Designing a minibinder against a DUF3467 protein

The target is a DUF3467 domain-containing protein from Myxococcota.

Target sequence: MDQQNPPNAPPADITIKAEDEVAKGRFSNLAQVGSSFDSFVLDFAFVQGRAGWLLSRILLSPAHAKRFHAALGETLARHEARFGPIEPPPTIQ

Starting binder: MLSKKEKEELAKEFKEVKKEIKDILSSIFESFGANDEFENALVLDPEFVKELLSYYRRLAKILKKLGGKGKDKEMLGIDLSSISYKQFKRYFG

This is the structural model for those sequences.
């Protein structure tokens, strides 16, 4: 009688859970992007007056960071196609 | 034509405003733990950039009156919305 091998397939679906604080999101007006050989760091903060709060620090593999950059660019292009160009940042005259 | 006293007052103001920008950016980079081992850059929301740009425009007006050249003129060409730690050290450090 054959015995079933242990399953080695991934789960059929993925459930992503978030605590209420994370799920409602937070506005960020300051970020830092950094990289080392084997990781990228994405930091998001909020600054008001002289006070600031680090809201998240996310580490991505270089491959994942590259895909994230592409996805953000694609999403921005679609946004501009629907709503018009995003105003560029102010510059020195 | 600017008098010697007027030139000295403008140079003092330039130094004071530049120091204000330096203190703000230094605090931000230090809070993120920026160092020479990372390739890093800040990403500033446009509303935050507007605040820094008022200082930059003031520096630009002063430098134009004084006829300044070199690093101070190069500094005014930086895109503040994405300044790197390397640029910060070069021009403000």
């Amino acid at each position: 009688m054959d015995q079933q091998n242990p399953p080695n397939a991934p789960p059929a679906d993925i459930t992503i859970k978030a605590e209420d604080e994370v799920a409602k999101g937070r506005f960020s007006n300051l970020a830092q992007v950094g990289s080392s050989f084997d990781s990228f760091v994405l930091d998001f903060a909020f600054v008001q007056g002289r006070a600031g709060w680090l809201l998240s620090r996310i580490l991505l593999s270089p491959a994942h960071a590259k895909r994230f950059h592409a996805a953000l660019g694609e999403t921005l292009a679609r946004h501009e196609a629907r709503f018009g160009p995003i105003e560029p940042p102010p510059t020195i005259q | 034509m600017l008098s010697k006293k007027e030139k000295e007052e403008l140079a003092k103001e330039f130094k004071e405003v530049k120091k204000e920008i330096k203190d703000i950016l230094s605090s931000i980079f230090e809070s993120f733990g920026a160092n020479d081992e990372f390739e890093n850059a800040l990403v500033l929301d446009p509303e935050f950039v507007k605040e820094l740009l008022s200082y930059y425009r003031r520096l630009a007006k002063i430098l134009k009156k004084l006829g300044g050249k070199g690093k101070d003129k190069e500094m005014l060409g930086i895109d503040l919305s994405s300044i790197s730690y390397k640029q910060f050290k070069r021009y403000f450090g």

Every structure and every effect on binding described here is computed, and none is measured.

What does the replacement Leu44Phe do in the binder's strand? Prediction: computed binding goes up. Both side chains rest against target Leu30, and the larger ring may cover that nonpolar residue better, even though binder Asn40 stops packing against target Gln32. This design becomes the baseline.

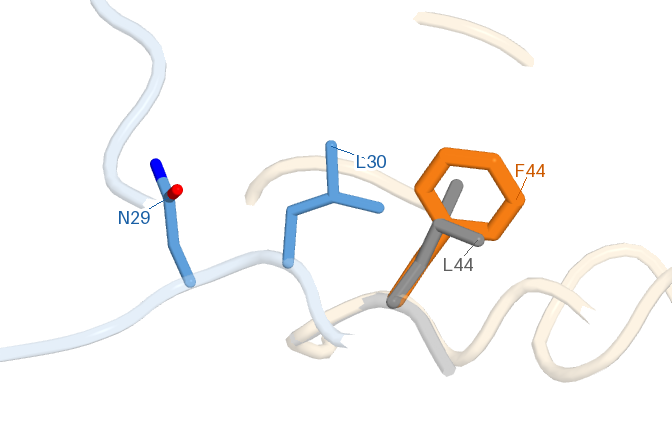
Leu44Phe beside target Asn29 and Leu30, with the old side chain gray, the new one orange and target residues blue. Only one of the repeated predictions is pictured each time, with dashes for its possible hydrogen bonds; the text counts only contacts that most of the models share.

What if Phe38Trp, Leu42Phe, Phe44Leu and Leu53Gly are made together? Prediction: binding is greatly reduced, and the baseline stays. The original residues met target Ser36, Gln32, Leu30 and Pro90 to Ile92, respectively. The variant cannot be placed reliably, so no single replacement can be blamed.

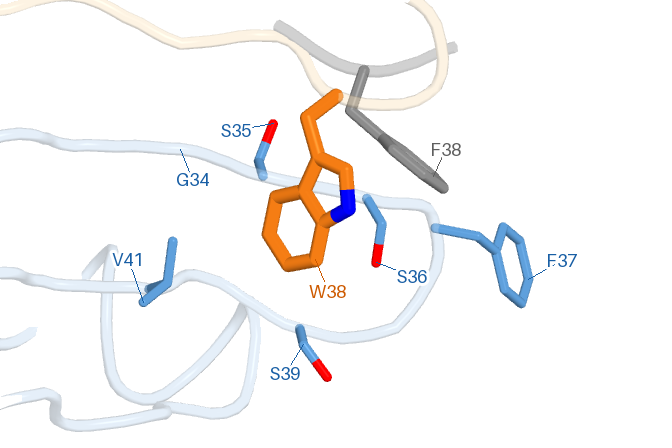
Phe38Trp with target Gly34 to Phe37, Ser39 and Val41.

How does Leu53Pro fare alone, in the binder's second helix? Prediction: it underperforms in silico and is dropped. Leucine touches target Pro90, Thr91 and Ile92, while proline reaches only Pro90. Binder Arg57 also loses its hydrogen bond to the target's Thr91 backbone. Proline probably both distorts the helix and covers too little of this loop.

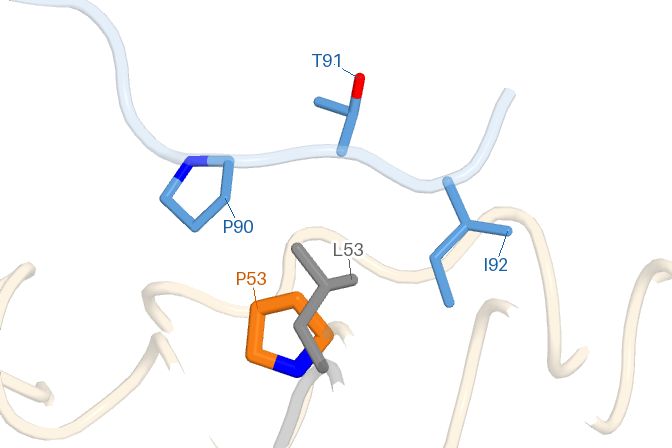
Leu53Pro with target Pro90, Thr91 and Ile92.

What follows from Leu42His with Arg57Phe? Prediction: computed binding falls sharply, so neither is kept. Binder Leu42 lay against target Gln32, and binder Arg57 bonded to the target's Thr91 backbone. Phenylalanine's side chain cannot make that bond, but without a dependable model of the complex the cause stays open.

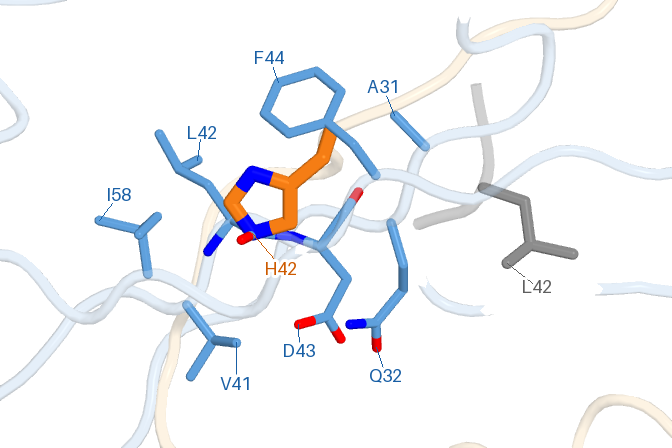
Leu42His overlaid on the earlier pose, near target Ala31, Gln32 and Val41 to Phe44.

Does Tyr56Gln, in the second helix, make a difference? Prediction: binding is essentially unchanged, and the baseline stands. Glutamine touches target Ile92 as tyrosine did, suggesting that the ring is dispensable. Elsewhere, gains such as binder Phe48 meeting target Asn29 accompany losses such as binder Val49 leaving target Pro90.

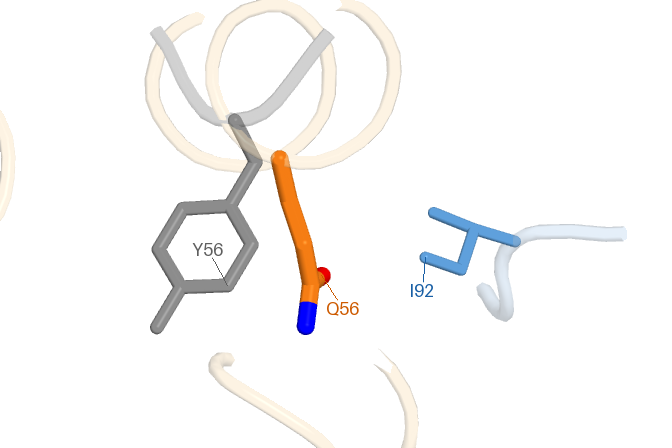
Tyr56Gln beside target Ile92.

What about Phe38Ile together with Arg57Ile? Prediction: the pair strongly destabilizes the complex and is discarded. The binder's loop residue Phe38 touched target Ser36, and its Arg57 bonded to target Thr91. No trustworthy pose emerges to show what the isoleucines do instead.

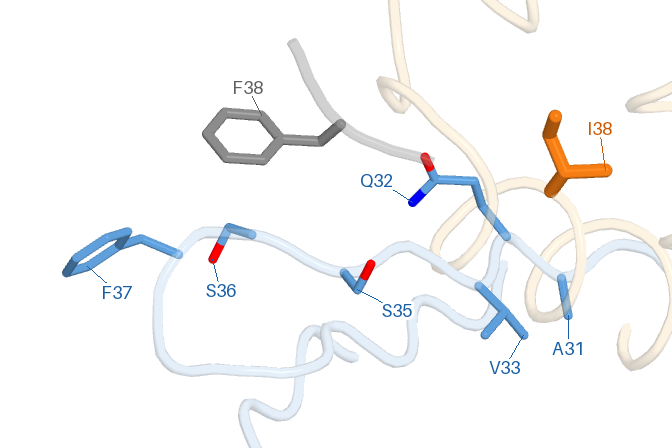
Phe38Ile overlaid on the earlier pose, near target Ala31 to Val33 and Ser35 to Phe37.

How does the binder's strand respond to Val43Leu? Prediction: computed binding goes down, and valine stays. Leucine keeps the backbone hydrogen bond and packing with target Ala31 and also reaches target Val33, so the contacts do not explain the loss. One possibility is that valine, branched close to the backbone, favors the strand shape more.

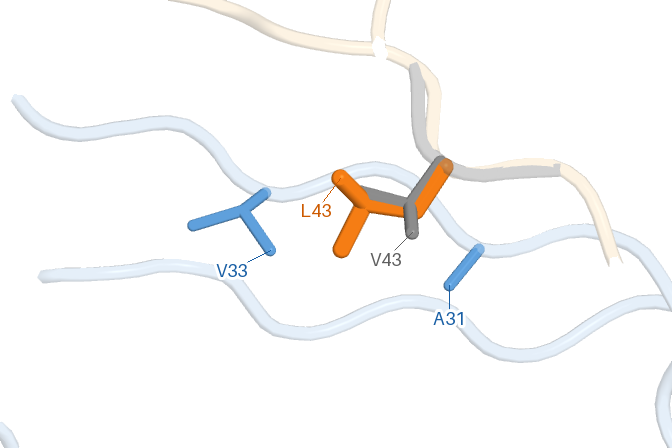
Val43Leu with target Ala31 and Val33.

What happens with Arg57Tyr on its own? Prediction: binding stays about level, and the replacement is not adopted. The hydrogen bond to the target's Thr91 backbone disappears, and tyrosine only grazes target Ile92. That bond therefore seems inessential, and its loss alone is unlikely to explain the earlier setbacks involving binder Arg57.

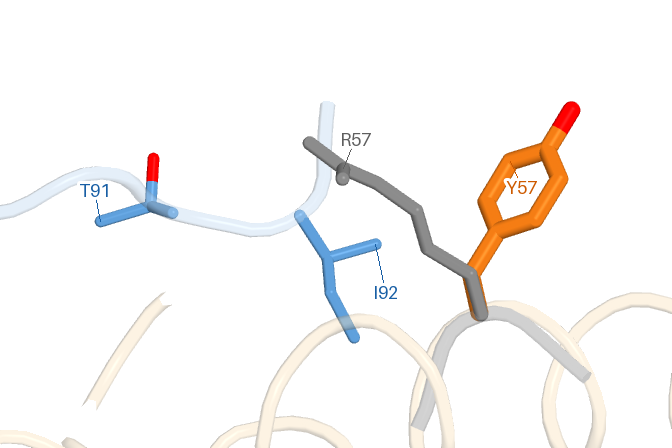
Arg57Tyr with target Thr91 and Ile92.

What comes of Phe32Met, in the first helix, with Asn40Ser in the following loop? Prediction: the pair boosts binding and gives the new baseline. Methionine retains phenylalanine's contacts with target Leu30, Gln32, Asp43 and Arg57, gives up Ala45, and adds a backbone hydrogen bond with Gln32. Serine hydrogen-bonds to target Gln32 as asparagine did, and now also nestles against it. Binder Leu42 gains target Leu30, while binder Phe38 shifts from target Ser36 toward Gly34 and Val41. A closer fit around target Gln32 may be responsible, though the credit cannot be divided.

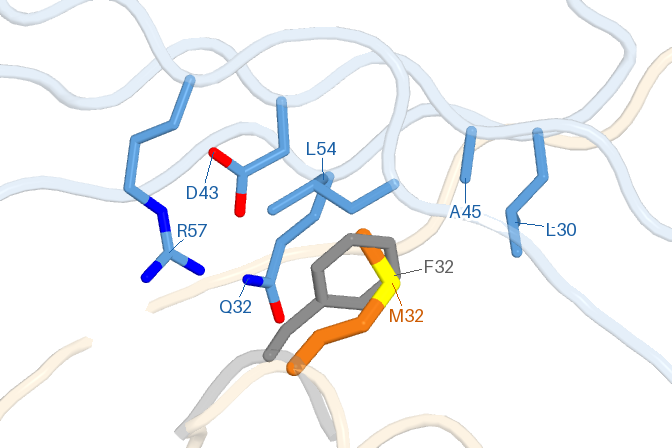
Phe32Met with target Leu30, Gln32, Asp43, Ala45, Leu54 and Arg57.

Where do Phe29Tyr, Phe38Met, Glu39Pro and Val43Ser lead? Prediction: they greatly diminish binding, and none is carried forward. The variant's position on the target is uncertain. In the baseline, binder Phe29 brushes target Gln32, binder Phe38 covers target Gly34, Ser35 and Val41, and binder Glu39 and Val43 pair through their backbones with target Ser35 and Ala31. Proline lacks an amide hydrogen and serine favors strands less than valine, so disrupted pairing is plausible but unproven.

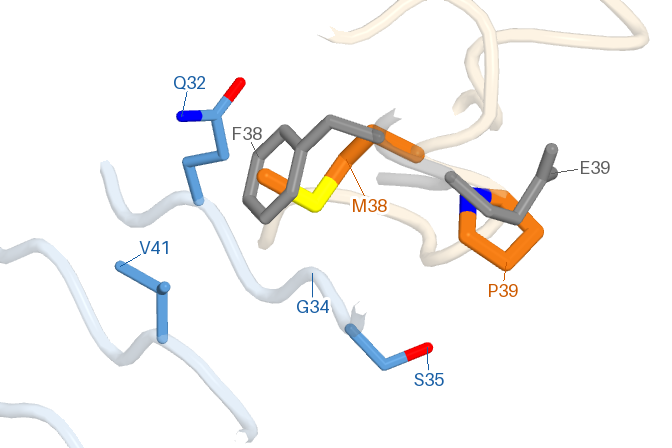
Phe38Met and Glu39Pro overlaid on the earlier pose, near target Gln32, Gly34, Ser35 and Val41.

What does Tyr56Gln do on the present baseline? Prediction: computed binding hardly moves, so tyrosine remains. Either side chain touches target Ile92. Binder Leu53 loses target Thr91 and Ile92, and binder Ser81 loses target Pro89, with no evident cost.

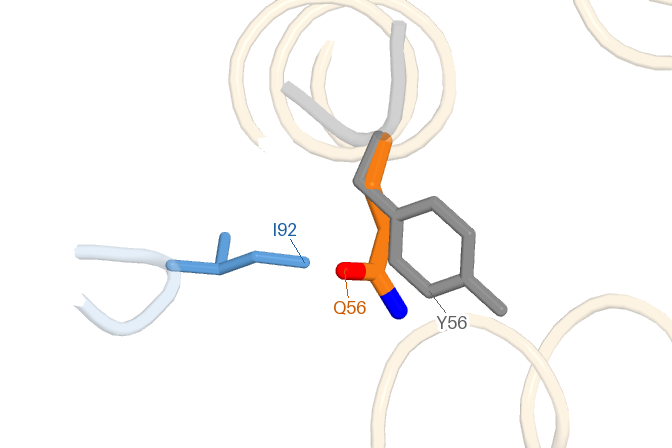
Tyr56Gln next to target Ile92.

And if Phe38Tyr, Glu39Asn, Leu53Val and Tyr56Gln arrive in one step? Prediction: the combination outperforms the baseline in silico and replaces it. Tyr38 keeps only target Gly34, and Asn39 loses the backbone bond to target Ser35. Val53 still spans target Pro90 to Ile92, Gln56 still meets target Ile92, and binder Pro46 gains target Pro89. These contacts do not readily explain the improvement. Tyr56Gln was neutral alone, which hints that the other replacements contribute.

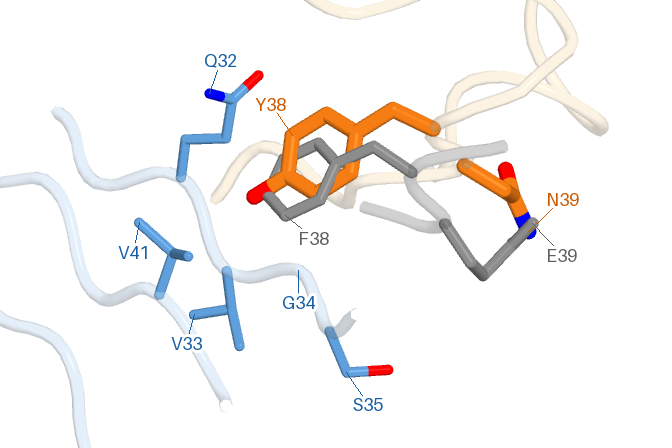
Phe38Tyr and Glu39Asn with target Gln32 to Ser35 and Val41.

What is the effect of Met32Ile with Ala41Met? Prediction: binding is reduced, and both are dropped. Isoleucine still touches target Gln32 but loses Leu30 and Asp43, and its backbone hydrogen bond is with target Arg57 instead of Gln32. Binder Met41 preserves the backbone pairing with target Val33. The poorer coverage from position 32 is a likely cause, although this step does not isolate it.

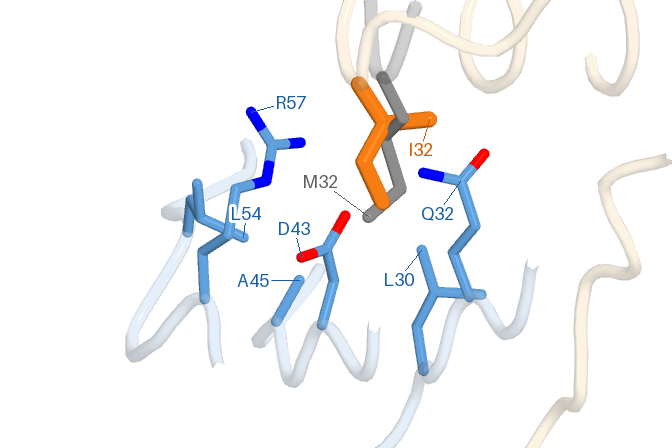
Met32Ile with target Leu30, Gln32, Asp43, Ala45, Leu54 and Arg57.

How does Ala41Val alone compare? Prediction: binding is about the same, and alanine stays. Both residues pair with target Val33 through the backbone, which probably explains why a modestly larger side chain matters little at this strand position.

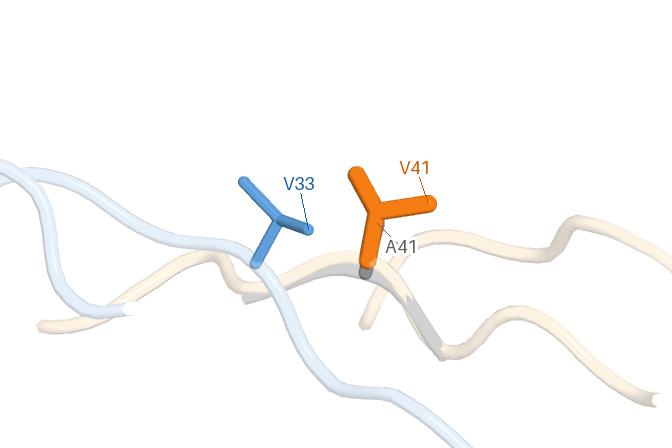
Ala41Val beside target Val33.

What does the added hydroxyl of Phe44Tyr do? Prediction: it markedly destabilizes the complex, and phenylalanine is retained. The ring still lies against target Leu30, while binder Val53 loses target Ile92. The contacts hardly account for so large a drop, but the hydroxyl may be crowded or left without a partner in nonpolar surroundings.

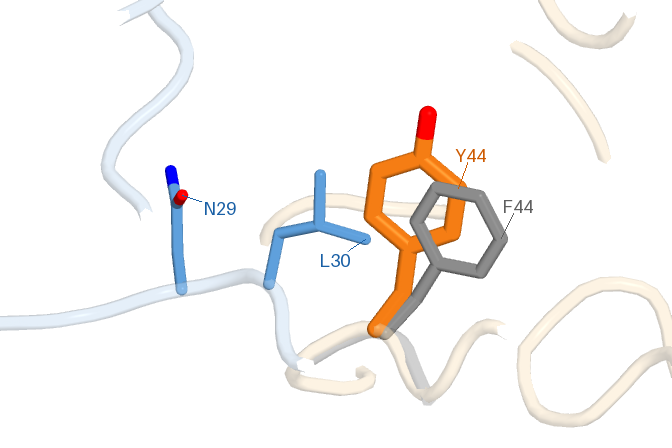
Phe44Tyr with target Asn29 and Leu30.

What results from Ser40Gln, Phe44Ile, Pro46Tyr and Arg57Tyr together? Prediction: the set underperforms by a wide margin in silico and is set aside. The original residues engaged target Gln32, Leu30, Pro89 and the Thr91 and Ile92 pair, respectively, and the variant finds no reliable placement. Arg57Tyr was neutral on an earlier baseline, so suspicion falls more on the others.

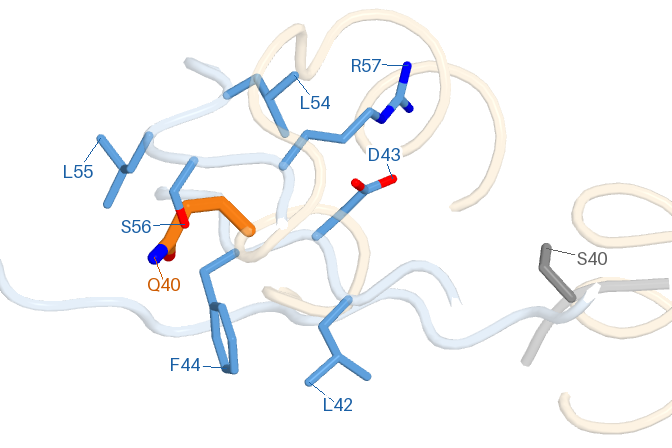
Ser40Gln overlaid on the earlier pose, near target Leu42 to Phe44 and Leu54 to Arg57.

How do Phe44Met and Asp45Phe perform at the end of the binder's strand? Prediction: computed binding goes down steeply, leaving the baseline in place. Methionine only skims target Asn29 and Leu30, where phenylalanine sat firmly against Leu30. Binder Phe45 keeps aspartate's backbone bond and packing with target Asn29 and adds target Phe27. That new contact may not compensate for uncovering target Leu30, though the effects cannot be separated.

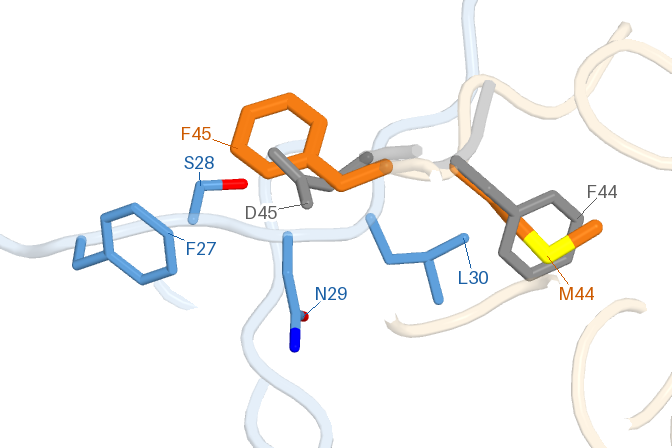
Asp45Phe and Phe44Met with target Phe27 to Leu30.

What happens when Met32Asp is paired with Ala41Tyr? Prediction: binding is greatly diminished, and neither is kept. Aspartate still touches target Gln32 and forms a salt bridge with target Arg57, but it loses target Leu30 and brings a negative charge close to target Asp43. Binder Tyr41 maintains the backbone bond to target Val33, while binder Val53 loses target Ile92. Repulsion and lost nonpolar contact may outweigh the salt bridge, and the bulky tyrosine could also contribute.

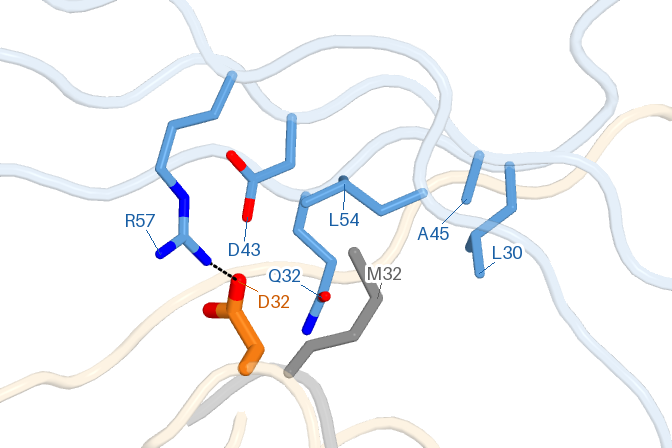
Met32Asp with target Leu30, Gln32, Asp43, Ala45, Leu54 and Arg57.

The best design overall carries Phe32Met, Phe38Tyr, Glu39Asn, Asn40Ser, Leu44Phe, Leu53Val and Tyr56Gln. It is predicted to bind far better than the starting binder, with a confidently modelled interface.

Final binder: MLSKKEKEELAKEFKEVKKEIKDILSSIFESMGANDEYNSALVFDPEFVKELVSYQRRLAKILKKLGGKGKDKEMLGIDLSSISYKQFKRYFG

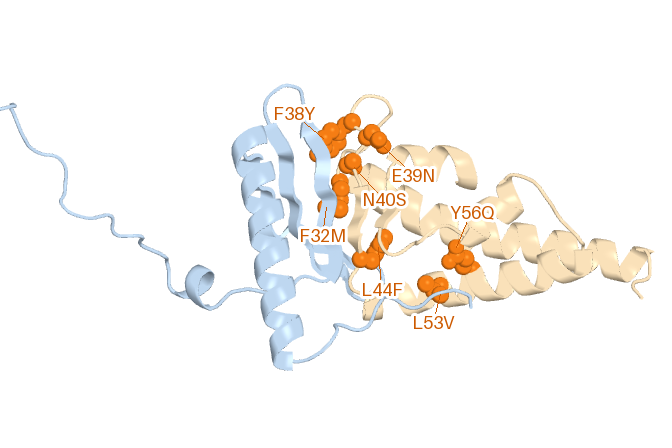
The final complex, with the target pale blue, the binder pale orange and side chains that differ from the start as orange spheres.

The predictions favor a binder that pairs its backbone with the target's strand, joining binder Ala41, Val43 and Asp45 to target Val33, Ala31 and Asn29. Alanine or valine serves at binder position 41, and valine is preferred to leucine at 43. Target Leu30 draws a nonpolar cluster of binder Ile28, Met32, Leu42 and Phe44, with phenylalanine the best residue tried at 44. Around target Gln32, flexible Met32 and small, hydrogen-bonding Ser40 are favored as a pair.

Against the target's Pro89 to Ile92 loop, the predictions favor nonpolar contact from binder Pro46, Val49 and a valine or leucine at 53, while positions 56 and 57 tolerate some variation. They argue against tyrosine at binder position 44 and proline at 53 and, less certainly because those replacements came with others, against isoleucine at 32 or a negative charge there beside target Asp43.